# Shaping a minibinder against lumazine synthase

We begin with a 65-residue minibinder, a loop followed by two helices, lying against 6,7-dimethyl-8-ribityllumazine synthase from Corynebacterium glutamicum. Every structure and binding effect we discuss is a computed estimate, untested by experiment.

The target sequence: MAKEGLPAVELPDASGLKVAVVTARWNAEICDRLHKHAVDAGRAAGATVSEYRVIGALELPVVVQELARTHDAVVALGCVVRGGTPHFDYVCDSVTEGLTRIALDTSTPIGNGVLTTNTEEQAVERSGGEGSVEDKGAEAMVAALDTALVLSQIRATEG

The starting binder: GFDILGIFKSIEEMLEFIRMLEQDLEEAEAAYAATGDPGVKNDIEYLRVELPHLRAWYERLRRNQ

Modelled complex:
Amino acid sequence: MAKEGLPAVELPDASGLKVAVVTARWNAEICDRLHKHAVDAGRAAGATVSEYRVIGALELPVVVQELARTHDAVVALGCVVRGGTPHFDYVCDSVTEGLTRIALDTSTPIGNGVLTTNTEEQAVERSGGEGSVEDKGAEAMVAALDTALVLSQIRATEG
Amino acid sequence: GFDILGIFKSIEEMLEFIRMLEQDLEEAEAAYAATGDPGVKNDIEYLRVELPHLRAWYERLRRNQ
Repeated sequence: MAKEGLPAVELPDASGLKVAVVTARWNAEICDRLHKHAVDAGRAAGATVSEYRVIGALELPVVVQELARTHDAVVALGCVVRGGTPHFDYVCDSVTEGLTRIALDTSTPIGNGVLTTNTEEQAVERSGGEGSVEDKGAEAMVAALDTALVLSQIRATEG
Repeated sequence: GFDILGIFKSIEEMLEFIRMLEQDLEEAEAAYAATGDPGVKNDIEYLRVELPHLRAWYERLRRNQ
């Protein structure tokens, strides 16, 4: 269903845009792939890409907040897998709320590539590796750049 | 707004969040001692890395008020 309906990730012409990628280190195998695929997509689109790493998903919003002031877009990447304790829900909620608030407060697109899954296998399947059903890192980058281009268009017509 | 604190609306809210995670760690340690569940062990390992970082971050913000 979703796999059959997904188009190939098409790259915008992002020449002249500056984008930052911030990626959690926790769940490193998955997060390193998310990071690589996002960076590769941004550079292939012609953007200038800066790279940052943090401990875990909880640290993403504060770093994204700072970067949103100086970049045309920011991409946040992480992997949170439900465990045997209740902390999963408020890590996920805190990150989602924080990234949304930053985007609205700064009018800077924030590409949200934080995987939140019940199992590690589900996260692997969305990481863009062999056999994956999604490439969330690349998708988050493309969405952020597309949005930045729309905002650039709006600002140019008003200015 | 409160965007100087990232996701937190105030330094008090940040401290409350840290206290919540500390309680989660204490409860997880007790559950692991009782059951040996590998999933609980993984959560403990995460919290033991994350909490010192959050406490240090809190202390830096508190001193700069």

In the binder's loop, Gly6 makes a backbone hydrogen bond to target Arg101, and Ile7 rests on target Leu58, Pro61 and Ser94. From the first helix, Phe17 meets target Leu58 and Tyr90. Along the second, Asp43 hydrogen-bonds to the target's Gly84 backbone, while Tyr46, Glu50, His53 and Trp57 cover a stretch including target Trp26, Ile55, Leu58 and Val62.

Each candidate edits the best binder so far, which we call the template, and is compared with it.

## 1. Positions 7 and 8

We change isoleucine 7 to serine and phenylalanine 8 to aspartate, both in the loop. Ile7 sits on target Leu58, Pro61 and Ser94, while Phe8 has no lasting partner.

The candidate scores below the template, with no reliable placement on the target. Serine is probably too small and polar to cover that patch, though the aspartate may contribute.

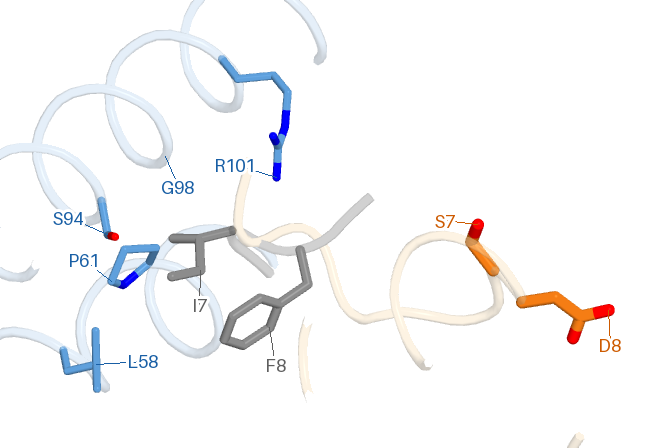
Isoleucine 7 to serine and phenylalanine 8 to aspartate, overlaid on the template's pose near target Leu58, Pro61 and Arg101, with old side chains gray, new ones orange and target residues blue. These views use one predicted model apiece and draw its polar contacts as dashes; a bond that most other predictions lack is treated as absent in the text.

## 2. Positions 6 and 20

Next come glycine 6 to glutamate and, in the first helix, methionine 20 to tryptophan. Gly6 bonds to target Arg101 through its backbone; Met20 has no consistent contact.

The modelled interaction gets weaker, and the binder's position becomes uncertain. Glycine allows backbone angles that other residues resist, so replacing it may distort the loop. Tryptophan's bulk is another suspect.

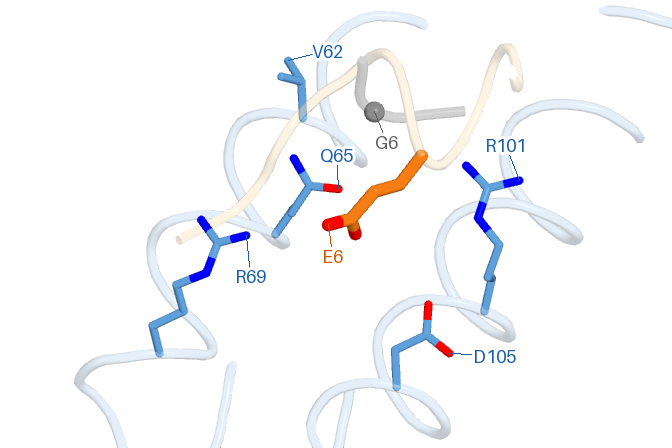
Glycine 6 to glutamate, overlaid on the template's pose near target Gln65, Arg101 and Asp105.

## 3. Positions 21 and 54

Here we take leucine 21 to arginine and leucine 54 to glutamate, one in each helix. Leu21 grazes target His87, and Leu54 grazes target Leu58 and Glu59.

These edits are expected to reduce affinity sharply, and no dependable pose emerges. The leucines may help hold the helices together, a job poorly suited to charged side chains.

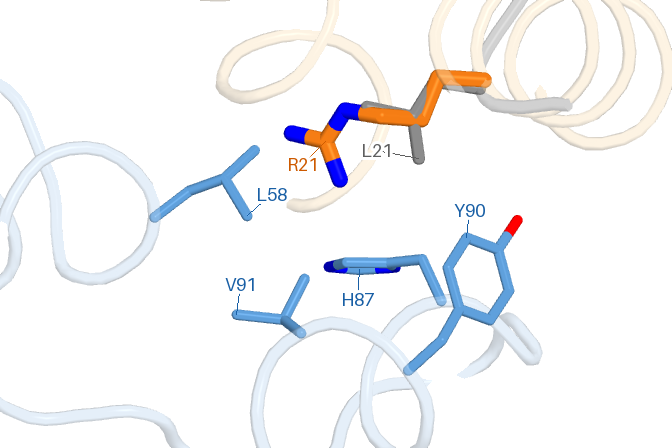
Leucine 21 to arginine, overlaid on the template's pose near target Leu58, His87 and Tyr90.

## 4. Positions 8 and 9

Back in the loop, we change phenylalanine 8 to glutamine and lysine 9 to glutamine. Phe8 makes no regular contact, and Lys9 only brushes target Glu97.

By the score, this candidate is far inferior, and its placement is unresolved. Such sparse contacts cannot explain that. Perhaps Phe8 supports the loop's shape, or Lys9 supplies a useful attraction to the glutamate.

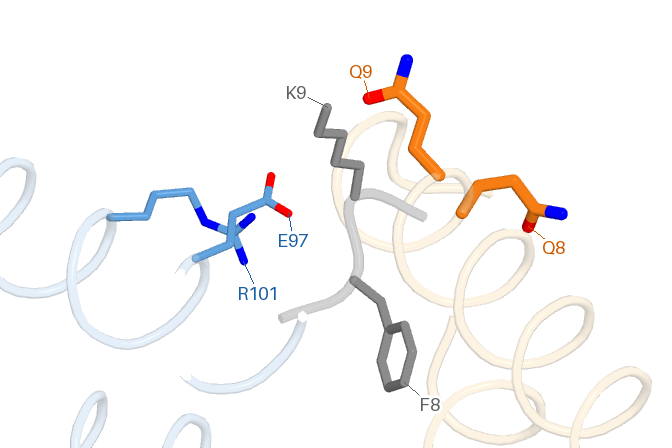
Phenylalanine 8 to glutamine and lysine 9 to glutamine, overlaid on the template's pose near target Glu97 and Arg101.

## 5. Positions 8 and 54

Now phenylalanine 8 to aspartate is paired with leucine 54 to arginine. Of the old residues, only Leu54 regularly reaches the target, lightly, at Leu58 and Glu59.

The modelled interaction gets much weaker, without a trustworthy pose. Both charges have now fared badly at position 54, suggesting a need for hydrophobic packing, although each came with another edit.

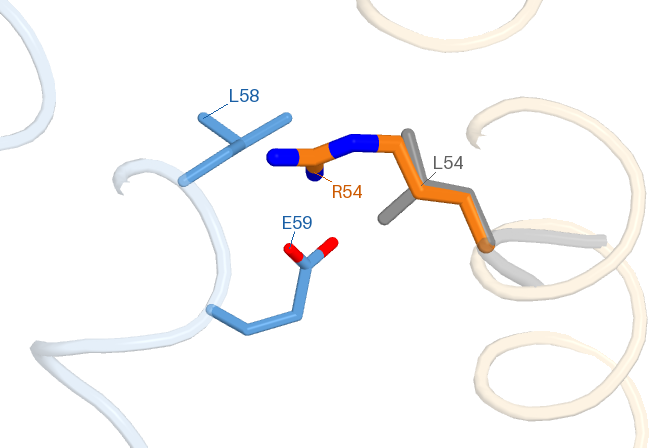
Leucine 54 to arginine, overlaid on the template's pose beside target Leu58 and Glu59.

## 6. Positions 7 and 50

We combine isoleucine 7 to serine with glutamate 50 to phenylalanine. Ile7 covers target Leu58, Pro61 and Ser94. Glu50, in the second helix, leans on Leu58 close to the like charge of target Glu59.

The result scores below the template, and the model cannot place it confidently. Any relief from charge repulsion seems outweighed by lost packing at position 7 or an awkward ring at 50.

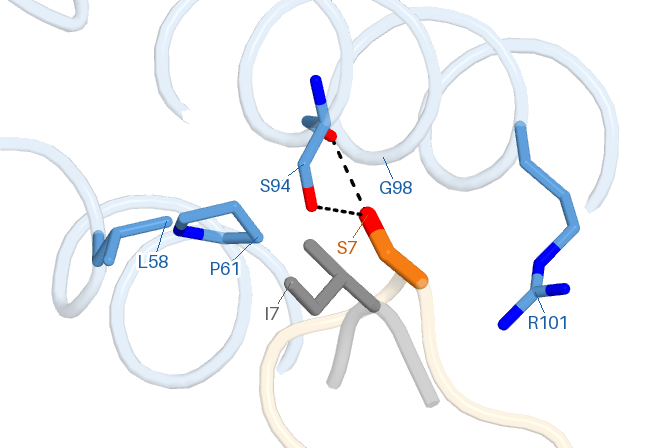
Isoleucine 7 to serine, with target Leu58, Pro61 and Ser94.

## 7. Positions 7 and 21

Consider isoleucine 7 to methionine with leucine 21 to phenylalanine. Ile7 lies against target Leu58, Pro61 and Ser94, while Leu21 hardly reaches target His87.

This pair is expected to enhance affinity greatly, and both edits enter the template. Met7 keeps the old partners and adds target Val95. Phe21 settles against target Leu58 and Val91, and binder Phe2 now meets target Glu59, Val62 and Val63. A longer, flexible chain and a broad ring probably fill this hydrophobic surface better, though we cannot divide the credit.

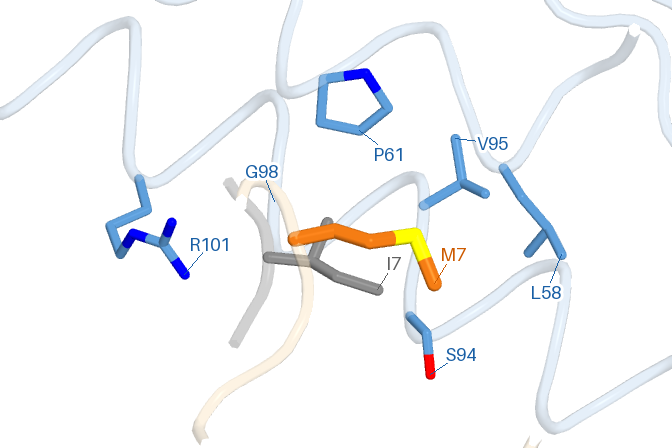
Isoleucine 7 to methionine, with target Leu58, Pro61, Ser94 and Val95.

## 8. Positions 17 and 43

We try phenylalanine 17 to tyrosine and aspartate 43 to leucine. Phe17 nestles against target Leu58, Tyr90 and Val91; Asp43 now only skims target Gly84.

The candidate scores far below the template. Tyr17 hydrogen-bonds to target Ser94 but gives up the ring's packing, Leu43 rests on target Thr85, and binder Phe2 loses its contacts. The new bond may be poor compensation for the hydrophobic contact surrendered.

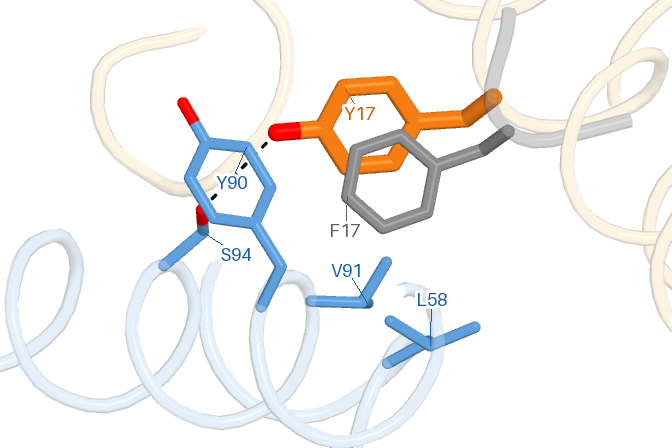
Phenylalanine 17 to tyrosine, with target Leu58, Tyr90, Val91 and Ser94.

## 9. Positions 24 and 46

The edits are aspartate 24 to valine, in the first helix, and tyrosine 46 to histidine, in the second. Asp24 hydrogen-bonds to target Thr85, and Tyr46 lies on target Trp26.

The modelled interaction gets stronger, and we carry both edits forward. The binder shifts: Val24 and Phe21 meet target Tyr90, while His46 touches both Trp26 and His87 on the target. Binder Gly6 and Gly39 gain backbone hydrogen bonds to target Gln65 and Gly84, respectively, though Phe2 lets go. Valine suits an aromatic neighbour, but the gain may belong to the whole reseating.

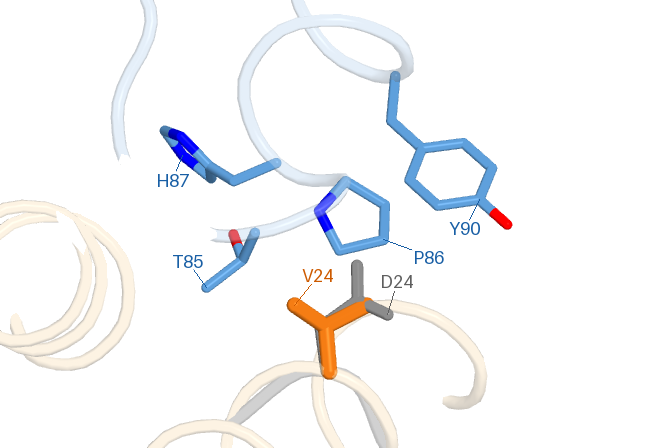
Aspartate 24 to valine, with the old binder overlaid on the new pose near target Thr85, His87 and Tyr90.

## 10. Positions 3 and 4

Near the start of the loop, we change aspartate 3 to glutamate and isoleucine 4 to glutamine. Both brush target Gln65, and Ile4 also brushes target Val62.

The candidate scores about level with the template, which we keep. Glu3 finds no stable partner. Gln4 lies against Gln65 and hydrogen-bonds to target Glu66, and binder Met7 adds a backbone bond to target Arg101. Bonds at this edge may merely replace bonds to water.

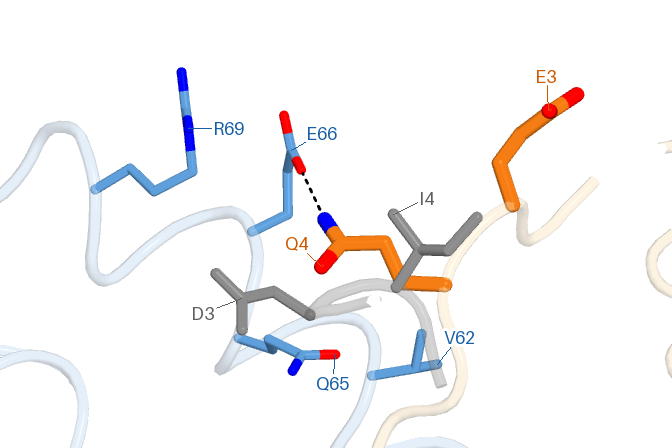
Aspartate 3 to glutamate and isoleucine 4 to glutamine, with target Val62, Gln65 and Glu66.

## 11. Positions 28 and 46

We turn to alanine 28 to phenylalanine, in the first helix, and histidine 46 to leucine. Ala28 just reaches target Thr85, while His46 contacts target Trp26 and His87.

Predicted affinity falls steeply, and the pose is no longer reliable. Leucine lacks the flat ring that tyrosine and histidine offer Trp26, and phenylalanine may overcrowd the space alanine occupies.

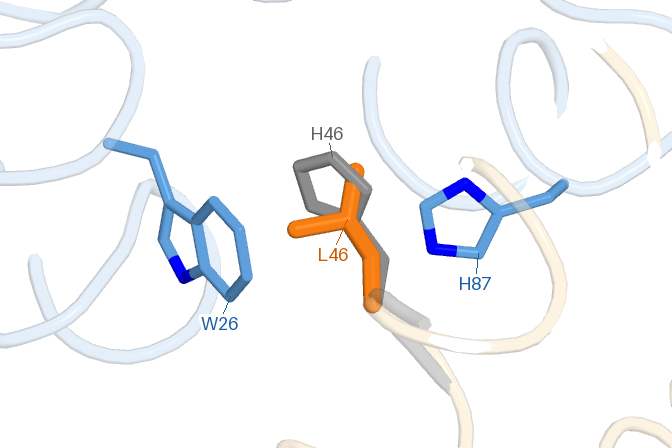
Histidine 46 to leucine, overlaid on the template's pose beside target Trp26 and His87.

## 12. Positions 6 and 8

This candidate takes glycine 6 to lysine and phenylalanine 8 to tyrosine. The Gly6 backbone bonds to target Gln65 and Arg101, and Phe8 grazes Arg101.

It is far inferior by the score. Lys6 forms a salt bridge with target Asp105, touches target Gln65 and Ile102, and keeps the Arg101 bond. But the Gln65 bond disappears, binder Met7 leaves target Val95, and Tyr8 only skims target Ser94. The loop seems to pay for its new contacts by seating less well.

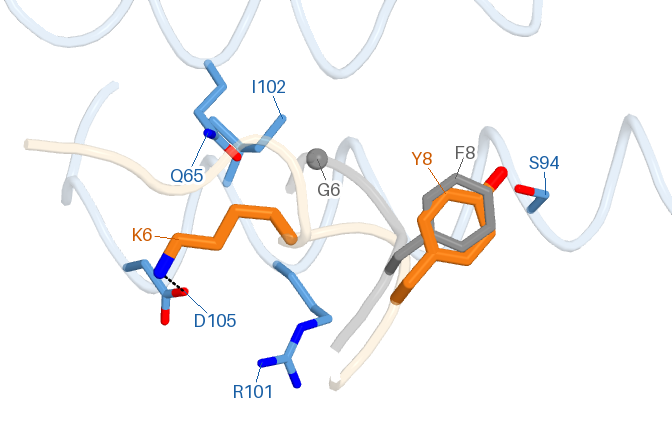
Glycine 6 to lysine and phenylalanine 8 to tyrosine, with the old binder overlaid on the new pose near target Gln65, Arg101 and Asp105.

## 13. Positions 4 and 7

Now we have isoleucine 4 to histidine and methionine 7 to isoleucine. Ile4 lightly touches target Val62 and Gln65; Met7 spans target Leu58, Pro61, Ser94 and Val95.

The modelled interaction weakens markedly. His4 hydrogen-bonds to target Glu66. Ile7 gains target Gly98 and a backbone bond to target Arg101, but loses Leu58 and Val95. Binder Gly6 and Val24 also part from target Gln65 and Tyr90, respectively. Since position 4 tolerates glutamine, isoleucine's shorter reach at 7 is the likelier cause.

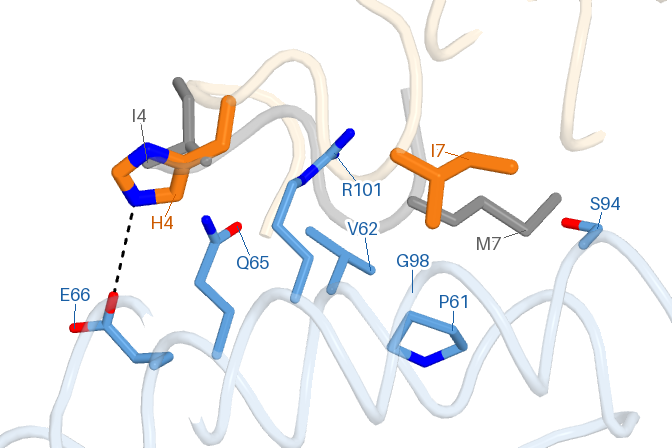
Isoleucine 4 to histidine and methionine 7 to isoleucine, with target Pro61, Glu66, Ser94 and Gly98.

## 14. Positions 8 and 50

We change phenylalanine 8 to asparagine and glutamate 50 to tyrosine. Phe8 brushes target Arg101. Glu50 now lies against target Leu58 and His87, hydrogen-bonding to the histidine.

The candidate scores far below the template and has no convincing placement. Tyrosine may be unable to reproduce glutamate's fit, and asparagine may leave the loop unsupported.

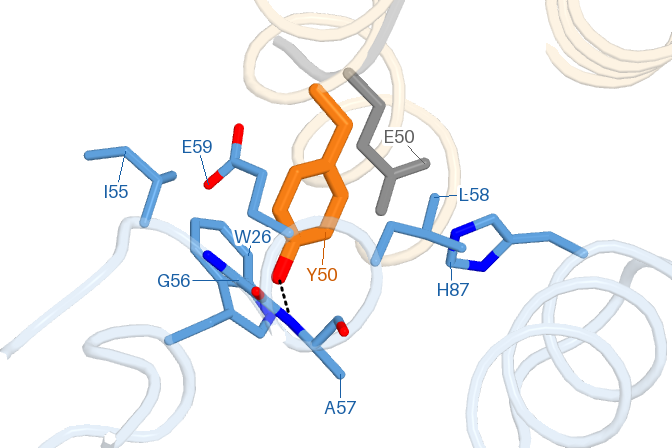
Glutamate 50 to tyrosine, with target Trp26, Leu58, Glu59 and His87.

## 15. Positions 8 and 47

Here phenylalanine 8 to threonine joins leucine 47 to phenylalanine. Phe8 has its glancing contact with target Arg101, and Leu47, in the second helix, presses on target His87.

A large reduction in affinity is expected, again with an uncertain pose. A ring at 47 could crowd His87, but this candidate also removes Phe8, which has accompanied a loss every time.

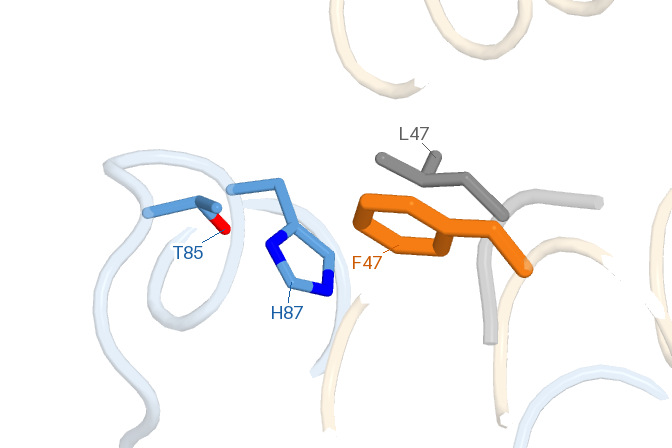
Leucine 47 to phenylalanine, with target Thr85 and His87.

## 16. Positions 6 and 7

We pair glycine 6 to serine with methionine 7 to isoleucine. Gly6 bonds to target Gln65 and Arg101, and Met7 covers target Leu58, Pro61, Ser94 and Val95.

By the score, the result is much inferior. Ser6 keeps the Arg101 bond, touches target Pro61, Gln65 and Ile102, and bonds to the target's Val62 backbone. Yet the Gln65 bond is gone, and Ile7 falls short of Val95. Both losses plausibly matter.

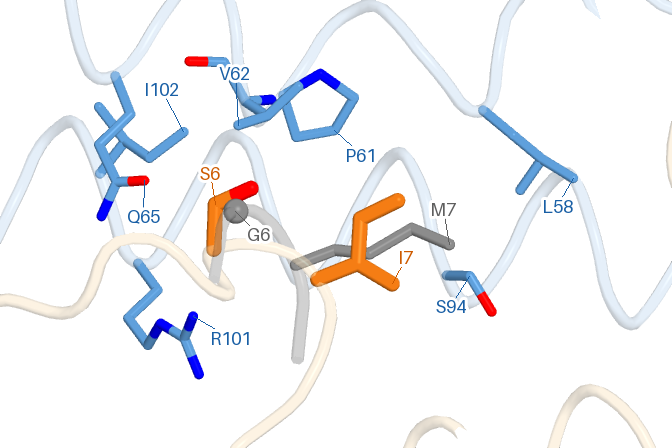
Glycine 6 to serine and methionine 7 to isoleucine, with target Pro61, Val62, Gln65 and Arg101.

## 17. Positions 6 and 50

Take glycine 6 to alanine and glutamate 50 to aspartate. Gly6 bonds to target Gln65 and Arg101; Glu50 touches target Leu58 and bonds to target His87.

The modelled interaction gets far weaker. Ala6 keeps Arg101 and meets target Ile102, but loses the Gln65 bond, and binder Met7 slips off target Val95. Asp50 retains Leu58 and the His87 bond, but no longer packs against that ring and sits near the like charge of target Glu59. Even a methyl group may unsettle the loop, though the shorter acid could also be responsible.

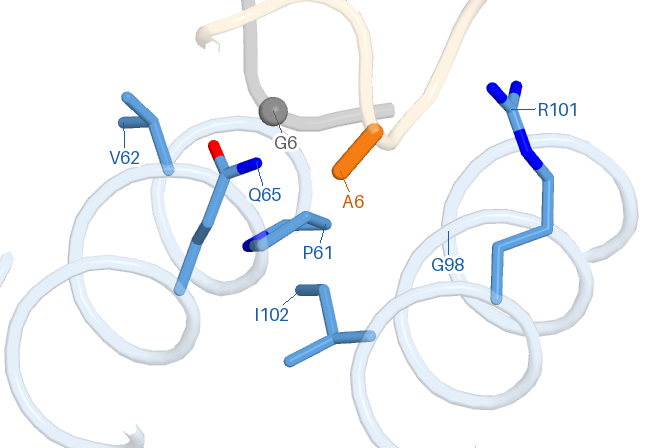
Glycine 6 to alanine, with target Gln65, Arg101 and Ile102.

## What this target asks of a binder

The best design is candidate 9, which scores far above the start and has a confidently modelled interface. It carries isoleucine 7 to methionine, leucine 21 to phenylalanine, aspartate 24 to valine and tyrosine 46 to histidine.

Its sequence: GFDILGMFKSIEEMLEFIRMFEQVLEEAEAAYAATGDPGVKNDIEHLRVELPHLRAWYERLRRNQ

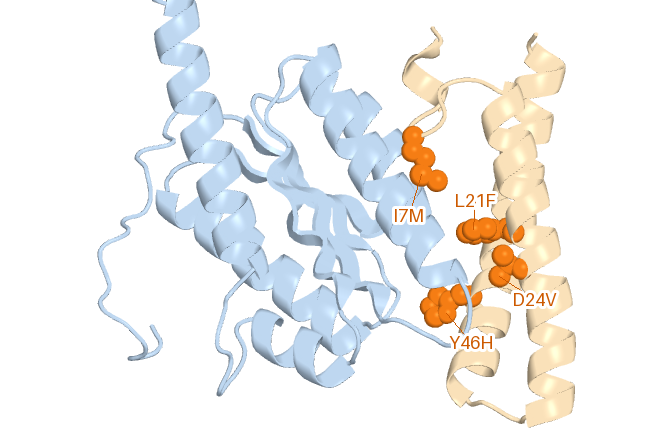
The final complex, with the target pale blue, the binder pale orange and side chains that differ from the start as orange spheres.

Because edits came in pairs, preferences at single positions remain inferences. The predictions favor hydrophobic cover over the target's helices: a long, flexible Met7 reaching Val95, Phe17 and Phe21 on Leu58, and Met20, Phe21 and Val24 around Tyr90. They favor glycine at binder position 6, bonding through its backbone to target Gln65 and Arg101.

Along the binder's second helix, the favored design has Gly39 and Asp43 hydrogen-bonding to the target's Gly84–Thr85 loop, a ring at 46 against target Trp26, and Leu47 and Glu50 against target His87. Binder His53 and Trp57 extend the contact to target Ile55 and Val62.

The predictions argue against any side chain tried at binder position 6, shorter residues at 7, a hydroxyl at 17, charges at 21 or 54, and rings or a shorter acid at 50. They also favor keeping Phe8, though it hardly touches the target. Avoid trading well-seated packing for an extra hydrogen bond or salt bridge.